Designing a nanobody against UPF0146 protein Nmag_1553

The surface that this nanobody covers is made of several loops and a short stretch of helix, where acidic side chains lie among prolines and other nonpolar residues. It belongs to the UPF0146 protein Nmag_1553, from Halobacteria. All structures and outcomes described here are computed predictions, not measurements.

Target sequence: MGHIRRNRTTLTEILAAYDRLVEVGIGRRTDVAAALAERGCTVTATDIYDRDVPAGVRFVCDDIVDPNPSIYADADAIYARNLPPELHRPARDVARESGADLLFTTLGGDQPAIPVERRTIETGTVYVSQRS

Starting nanobody: QVQLVESGGALVQPGGSLRLSCAASGFTIRGYIMRWYRQAPGKEREWVAGIIVRRNLTSYEDSVEGRFTISRDDARNTVYLQMNSLKPEDTAVYYCAAVDVKDWGGENHYWGQGTQVTVSS

Co-folded model of the target and the binder:
């Protein structure tokens, strides 16, 4: 985690610090969830559509705007890749209710719609909204 | 066939107000996330506000929250950006954009051509 080591830290490495994670909107990008599961994390993936997920990852169909709280209740972290700004506050609300950190990346040109800490990673920036 | 047409950009004094309109054709806005972006000279285009139309769920970039309001009129298939308490730093070309809610993790499907807002004394 050295600040001086540019672009070496991956999203997976940051997320692997957590034990129980929920990915919101997994889509077809399953590589991070698979890597976390391989490292021994408990990973649940959600999406508004049914998705195929890797071995070791649990899938639950859910909409973060109208969530089933039981999916998130034991999470240490909730994370999302390319999280639309329109979902930043709904995701934070779920994370706060669950006592979890929220971590997300965005597409270019999108800005955080909530207060965040920024962490540089190999592929860009991870935005973090801590539980407290 | 799909078209987003922005209007309402103007020159205004600081503290003034404007309402931008984005009229959509070729699709129904209810199935979309409708968005406003802006691009100031020499800067990258940045997201400003968005609405998940079906849910009437609005969101705003931090520097405009409390001053700007996104809204919709389903009968006119149009979204609006009401901009109050305008500042010189709000000077930009404002673009309307849309993405199908089913693809919310992807790039915007449609873009308008933009409308100029200038805030100057």
């Amino acid at each position: 985690m050295g600040h001086i080591r540019r672009n070496r830290t991956t999203l997976t490495e940051i997320l692997a610090a957590y034990d129980r994670l929920v990915e919101v909107g997994i889509g077809r990008r399953t590589d991070v969830a698979a890597a976390l599961a391989e490292r021994g994390c408990t990973v649940t993936a959600t999406d508004i559509y049914d998705r195929d997920v890797p071995a070791g990852v649990r899938f639950v169909c859910d909409d973060i705007v109208d969530p089933n709280p039981s999916i998130y209740a034991d999470a240490d972290a909730i994370y999302a890749r390319n999280l639309p700004p329109e979902l930043h506050r709904p995701a934070r609300d779920v994370a706060r209710e669950s006592g979890a950190d929220l971590l997300f990346t965005t597409l270019g040109g999108d800005q955080p719609a909530i207060p965040v800490e920024r962490r540089t990673i190999e592929t860009g920036t991870v935005y973090v909204s801590q539980r407290s | 066939q799909v078209q987003l047409v922005e209007s309402g950009g103007a020159l205004v004094q600081p503290g003034g107000s404007l309402r931008l309109s984005c009229a959509a054709s070729g699709f129904t806005i209810r199935g979309y996330i409708m968005r406003w972006y802006r691009q100031a000279p020499g800067k990258e285009r940045e997201w400003v506000a968005g609405i998940i139309v079906r849910r009437n769920l609005t969101s705003y970039e931090d520097s405009v929250e409390g001053r700007f309001t996104i809204s919709r009129d389903d009968a006119r298939n149009t979204v609006y950006l009401q901009m109050n308490s305008l500042k010189p730093e709000d000077t930009a070309v404002y673009y309307c954009a849309a993405v199908d809610v089913k693809d919310w993790g992807g790039e915007n499907h449609y873009w308008g051509q933009g409308t100029q807002v200038t805030v100057s004394s």

Residues are numbered sequentially along each chain, not by an antibody scheme. Every mutation is in the binder, and each mutant is built from and compared with the incumbent, the best design so far.

1. What happens with arginine in place of Lys102, leucine in place of Trp104 and phenylalanine in place of His109, all in CDR3? Result: the mutant ranks lower, and the starting design stays. Trp104 lies against the target's Gly25, Leu83, Pro84 and Leu87, whereas the smaller leucine only grazes Pro84 and Leu87. Arg102 rests on target Tyr49 as the lysine does. The binder's Phe109 and Glu107 gain contact with target Leu107, but its framework Trp47 loses a hydrogen bond to target Glu86. The losses may outweigh the gains, though no single mutation can be blamed.

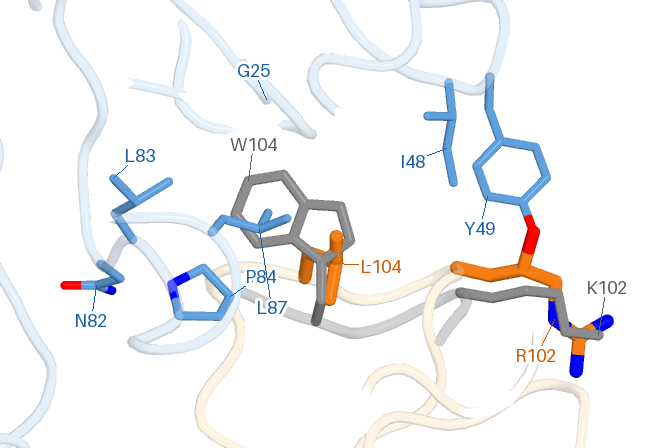
Leucine in place of Trp104 and arginine in place of Lys102, with old side chains gray, new ones orange, and target residues including Tyr49, Pro84 and Leu87 blue. In every panel, a dashed line is a polar contact in that particular model; only those that persist from model to model count as bonds in the text.

2. How does valine in place of Leu57, in CDR2, fare? Result: it ranks about level with the incumbent, which is kept. Leu57 makes a nonpolar contact with target Val65. Valine, shorter by a carbon, only brushes the target's Val65, Glu86 and Pro90, so close packing here appears to contribute little.

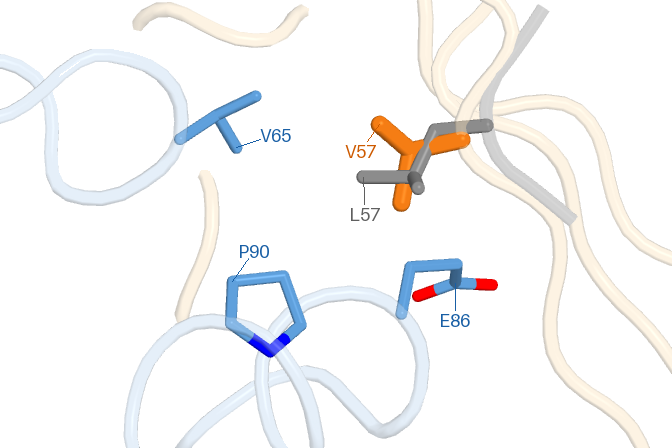
Valine in place of Leu57, beside target Val65, Glu86 and Pro90.

3. What follows from valine in place of Ile52 in CDR2, with leucine in place of Trp104 and threonine in place of Gly106 in CDR3? Result: this mutant ranks higher, and all three mutations are carried forward. Val52 keeps the isoleucine's contact with target Glu86, and Thr106, like the glycine, hardly reaches target Leu107. Leu104 sits against target Pro84 but gives up the tryptophan's other contacts. These contacts do not explain the gain, and no mutation can be credited alone. Since leucine at 104 also appears in the first mutant, its effect evidently has to be judged together with the mutations around it.

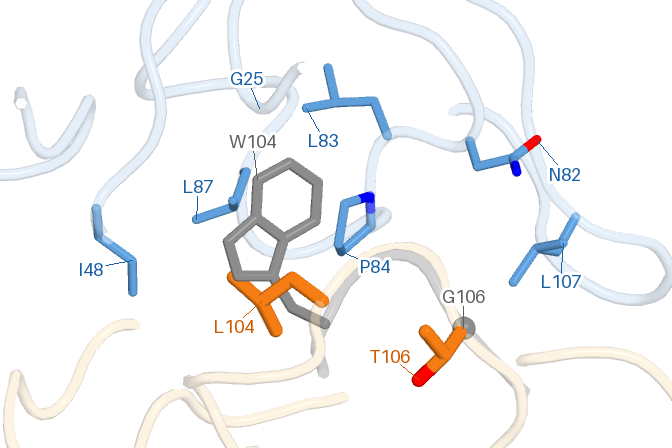
Leucine in place of Trp104 and threonine in place of Gly106, with target residues including Gly25, Pro84, Leu87 and Leu107.

4. What does tyrosine in place of Arg54, in CDR2, do? Result: the design ranks higher and becomes the incumbent. Arg54 has no stable partner on the target, while the tyrosine forms a hydrogen bond with target Asp63. The binder's Arg55 also settles against target Asp66, and its Ser59 gains a hydrogen bond to the backbone of target Glu86. A rigid ring tipped with a hydroxyl may suit this acidic loop better than a flexible, charged side chain that never engages it.

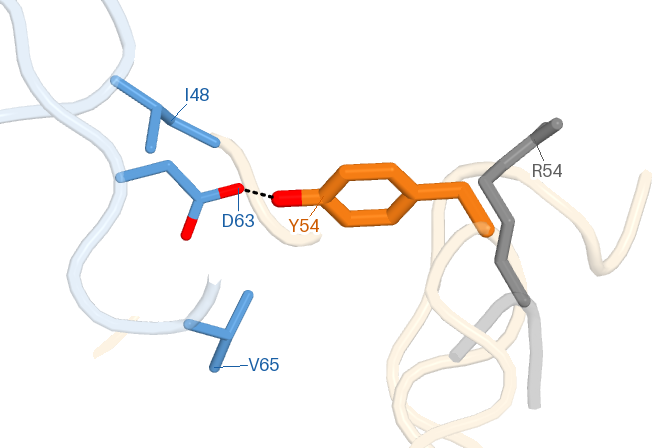
Tyrosine in place of Arg54, near target Ile48, Asp63 and Val65.

5. Where does a mutant rank with asparagine in place of Ile51 and isoleucine in place of Leu57 in CDR2, plus glutamine in place of Thr106 in CDR3? Result: lower, so the incumbent stands. Positions 51 and 106 remain in only glancing contact with the target's Glu86 and Leu107, respectively. Ile57 loses the leucine's packing against target Val65 and just skims Glu86. Loosening that contact costs little in the second mutant, so the cause may lie elsewhere. A polar asparagine at 51 could disturb the nanobody's own packing, but the contacts leave this open.

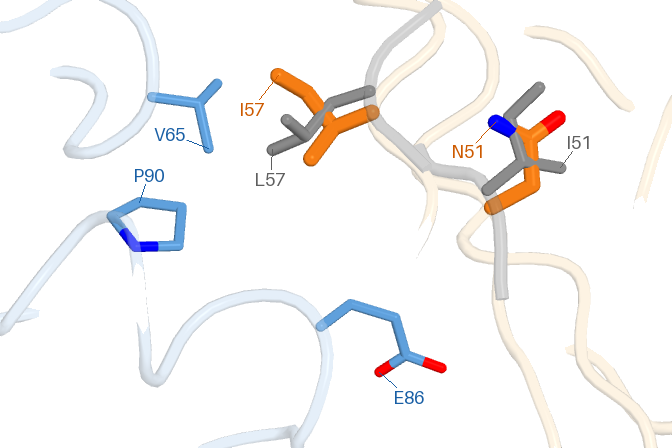
Isoleucine in place of Leu57 and asparagine in place of Ile51, with target Val65, Glu86 and Pro90.

6. What is the effect of histidine in place of Lys102, in CDR3? Result: the ranking hardly moves, and lysine is retained. Either side chain lies against target Tyr49, and either residue forms a hydrogen bond from its backbone to target Arg51. Neither interaction needs a positive charge at 102, which probably explains the tolerance. The hydrogen bond from binder Ser59 to the backbone of target Glu86 disappears at no evident cost.

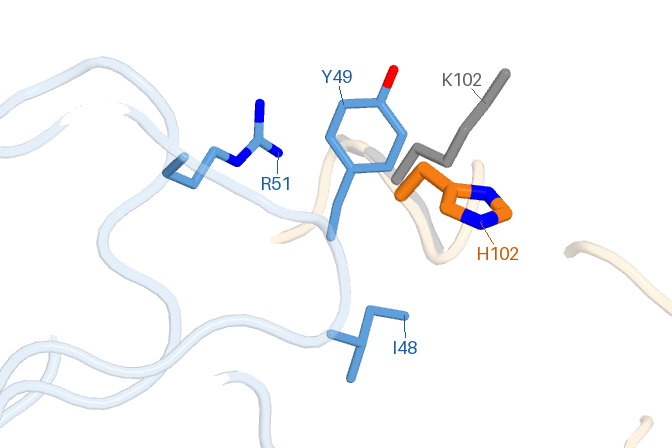
Histidine in place of Lys102, beside target Ile48, Tyr49 and Arg51.

7. How does the design respond to proline in place of Gly50 and lysine in place of Tyr54 in CDR2, with proline in place of Leu104 in CDR3? Result: it ranks far lower, and none of the mutations is kept. Lys54 loses the tyrosine's hydrogen bond to target Asp63, and Pro104 only grazes target Pro84 and Glu86. Pro50 presses against Glu86, which the glycine scarcely reaches. Binder Trp47 loses both its packing and its hydrogen bond with that glutamate, and instead engages the target's Asp110 and Gln111. Proline restricts the backbone and may reshape this part of the interface, but the separate effects cannot be untangled.

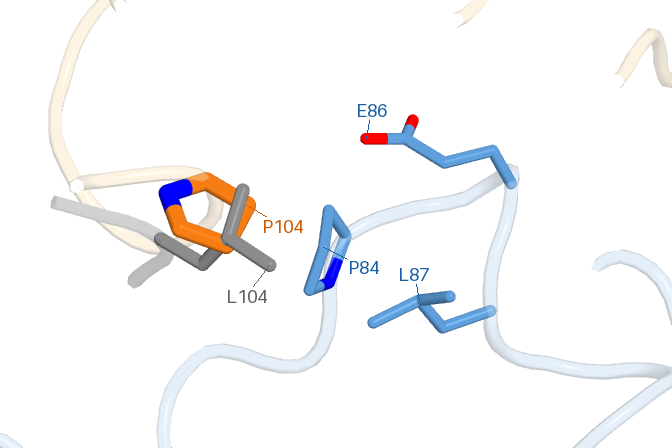
Proline in place of Leu104, with target Pro84, Glu86 and Leu87.

8. What comes of lysine in place of Arg35, in CDR1? Result: the mutant ranks higher and takes over as incumbent. Both residues lie against target Glu86 and form a salt bridge with it. The visible difference is in the binder's framework, where Tyr37 now packs against target Asp110. Lysine's compact charged tip may preserve the ion pair while letting neighbouring residues sit closer.

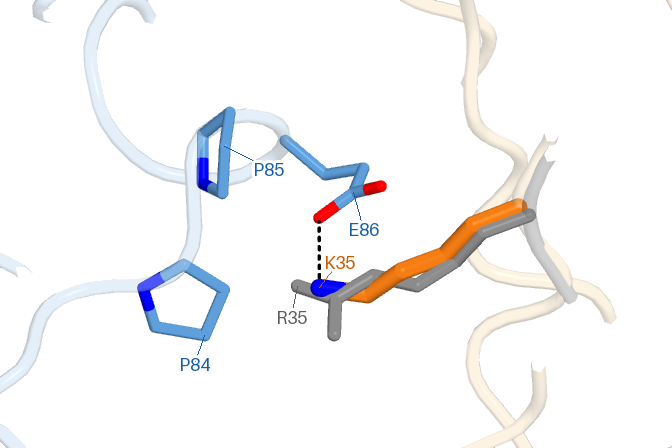
Lysine in place of Arg35, near target Pro84, Pro85 and Glu86.

9. How does arginine in place of Gly105, in CDR3, compare? Result: it ranks lower, and glycine stays. The glycine's backbone forms hydrogen bonds with the target's Arg29 and Asn82. Arginine keeps the bond to Asn82, and it adds packing against target Gly25 and a hydrogen bond to that residue's backbone, but the link to Arg29 is lost. The loop may rely on glycine's flexibility, or a positive charge may be unwelcome so near a target arginine.

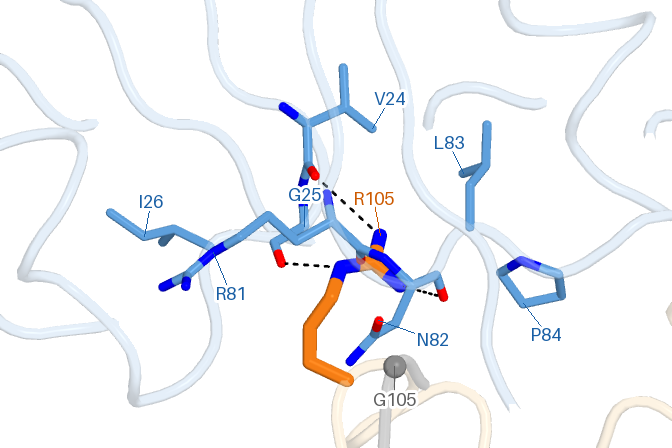
Arginine in place of Gly105, among target residues including Gly25, Arg81 and Asn82.

10. What happens with tyrosine in place of Arg55, in CDR2? Result: the two designs rank about the same, and arginine remains. Arg55 lies along the target's Val65 and Asp66 and forms a salt bridge with the latter. Tyrosine keeps that packing but trades the salt bridge for contact and a hydrogen bond with target Asp63, while binder Tyr54 loses its own bond to that aspartate. Elsewhere, binder Trp47 gains a backbone hydrogen bond with target Gly109 and binder Leu57 reaches target Pro90, but the binder's Tyr37 and Glu107 lose their packing against target Asp110 and Leu107. Gains and losses seem to cancel.

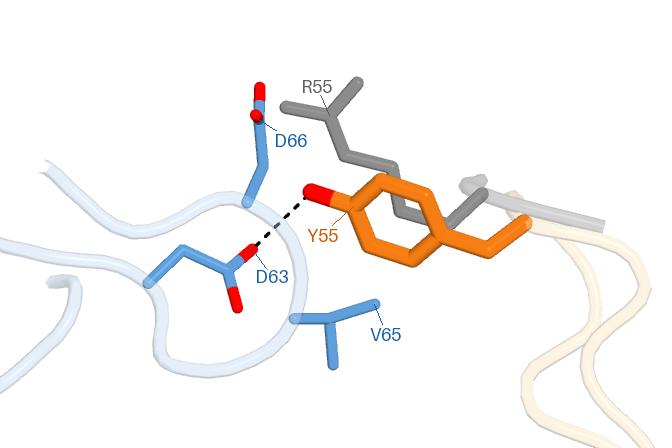
Tyrosine in place of Arg55, beside target Asp63, Val65 and Asp66.

11. What does phenylalanine in place of His109, in CDR3, do by itself? Result: the rank is essentially unchanged, and the incumbent is kept. Both rings make only faint contact with target Leu107, so the more hydrophobic one presumably has little surface to bury. The closer contact that Phe109 makes in the first mutant does not recur in this background.

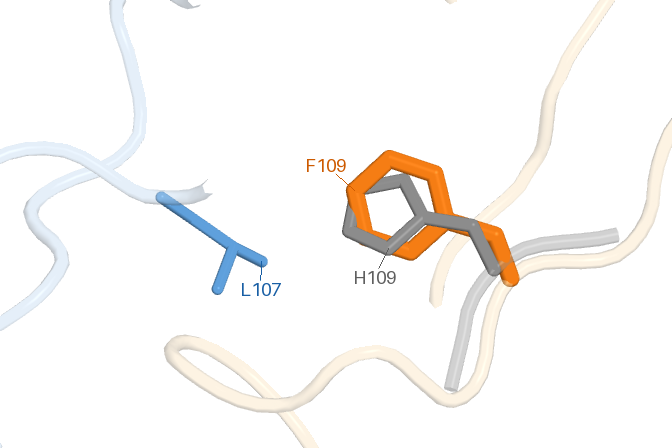
Phenylalanine in place of His109, with target Leu107.

12. Where does arginine in place of Gly50, in CDR2, leave the design? Result: far lower in rank, so glycine is retained. Gly50 lies just within reach of target Glu86. The mutant cannot be placed reliably on the target, so its contacts are unknown. Although arginine could in principle pair with a glutamate, there is probably no room for it here. That reading also fits the seventh mutant, which has proline at 50 among its mutations.

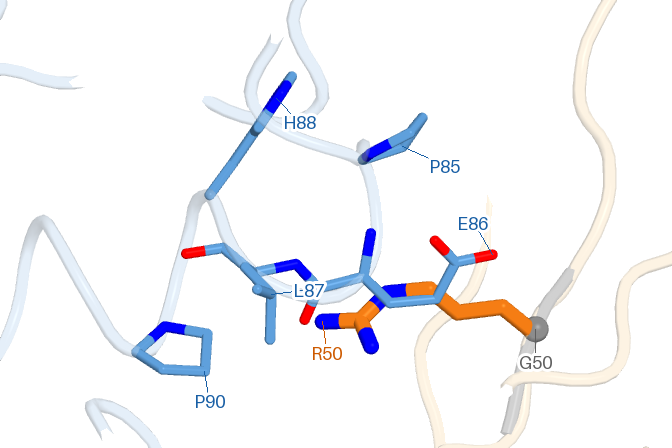
Arginine in place of Gly50, laid onto the incumbent's pose, with target Pro85, Glu86, Leu87, His88 and Pro90.

13. What follows from lysine in place of Ile33 in CDR1, tyrosine in place of Ser59 in CDR2 and tryptophan in place of Lys102 in CDR3? Result: the mutant ranks far lower and is set aside. In the incumbent, Ile33 rests on the target's Pro84 and Glu86, Ser59 also meets Glu86, and Lys102 engages target Tyr49 and Arg51. No dependable arrangement of the mutant complex emerges. A charge at a nonpolar contact could be responsible, as could either bulky ring.

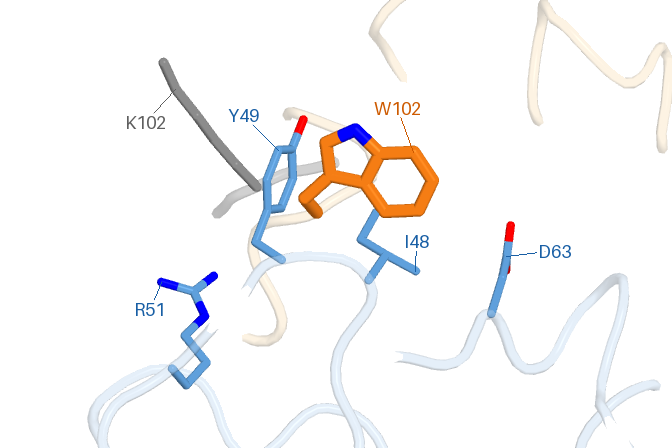
Tryptophan in place of Lys102, laid onto the incumbent's pose, with target Ile48, Tyr49, Arg51 and Asp63.

14. How does valine in place of Leu57 fare in the present incumbent's CDR2? Result: it ranks about even, and leucine stays. Firm contact with target Val65 gives way to a light touch on Val65 and Pro90. As in the second mutant, the position seems to tolerate a shorter nonpolar side chain without benefiting from it.

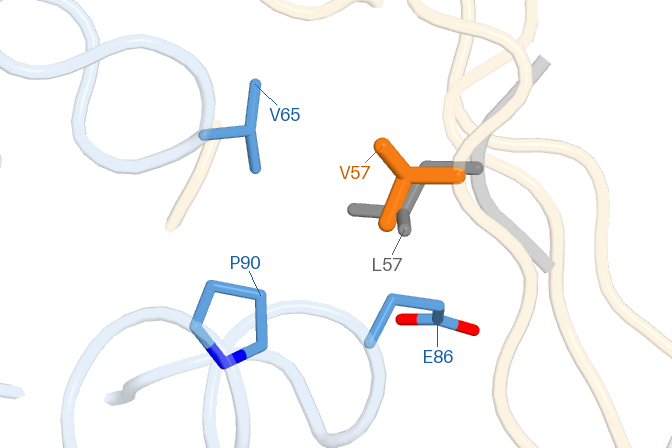
Valine in place of Leu57, near target Val65, Glu86 and Pro90.

15. What is the effect of lysine in place of Ile33 in CDR1, with isoleucine in place of Val101 and tyrosine in place of His109 in CDR3? Result: the incumbent holds, as this mutant ranks far lower. Before mutation, Ile33 lies against target Pro84 and Glu86, Val101 against target Ile48, and His109 loosely beside target Leu107. Afterwards the predicted placement is too uncertain to give contacts. Lys33 is the likeliest cause, because it is shared with the thirteenth mutant and the other mutations here are chemically milder, but it is never tested alone.

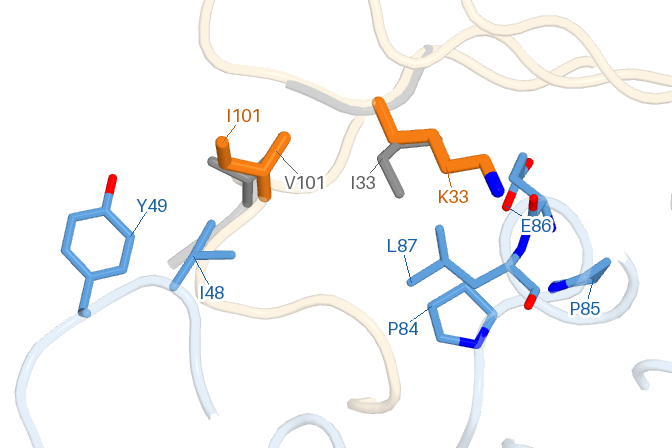
Lysine in place of Ile33 and isoleucine in place of Val101, laid onto the incumbent's pose, with target residues including Ile48, Pro84 and Glu86.

The best design overall is the eighth mutant, which ranks far higher than the start and has a confidently predicted interface. It carries lysine in place of Arg35, valine in place of Ile52, tyrosine in place of Arg54, leucine in place of Trp104 and threonine in place of Gly106.

Final nanobody: QVQLVESGGALVQPGGSLRLSCAASGFTIRGYIMKWYRQAPGKEREWVAGIVVYRNLTSYEDSVEGRFTISRDDARNTVYLQMNSLKPEDTAVYYCAAVDVKDLGTENHYWGQGTQVTVSS

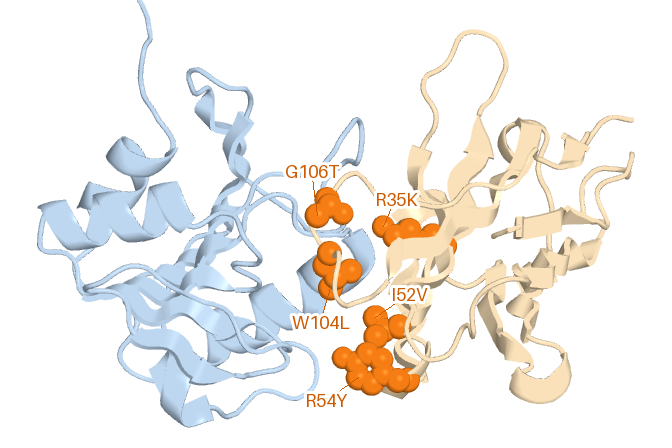
The whole final complex, with the target pale blue, the binder pale orange and the side chains that differ from the start as orange spheres.

The predictions favor a binder built around the target's Glu86 and the adjoining Pro84 and Pro85. Binder position 35 supplies a salt bridge to the glutamate, with lysine preferred to arginine. The binder's Ile33, Trp47 and Leu104 provide nonpolar packing on this patch, Trp47 adds a hydrogen bond, and the small Ser59 sits alongside. Nearby, framework Tyr37 holds target Asp110.

On the target's acidic loop, the predictions favor tyrosine at binder position 54 as a hydrogen-bond partner for Asp63. Position 55 accepts arginine or tyrosine, and 57 accepts leucine or valine. In CDR3, Val101 covers target Ile48, lysine or histidine at 102 lies on target Tyr49, and Gly105 offers its backbone to target Arg29 and Asn82. Making position 109 more hydrophobic brings no clear gain.

For predicted binding, glycine is best left at binder positions 50 and 105, since arginine lowers the rank at both, sharply so at 50. Lysine at 33 and proline at 50 or 104 are also worth avoiding, although the evidence against them comes only from combined mutations.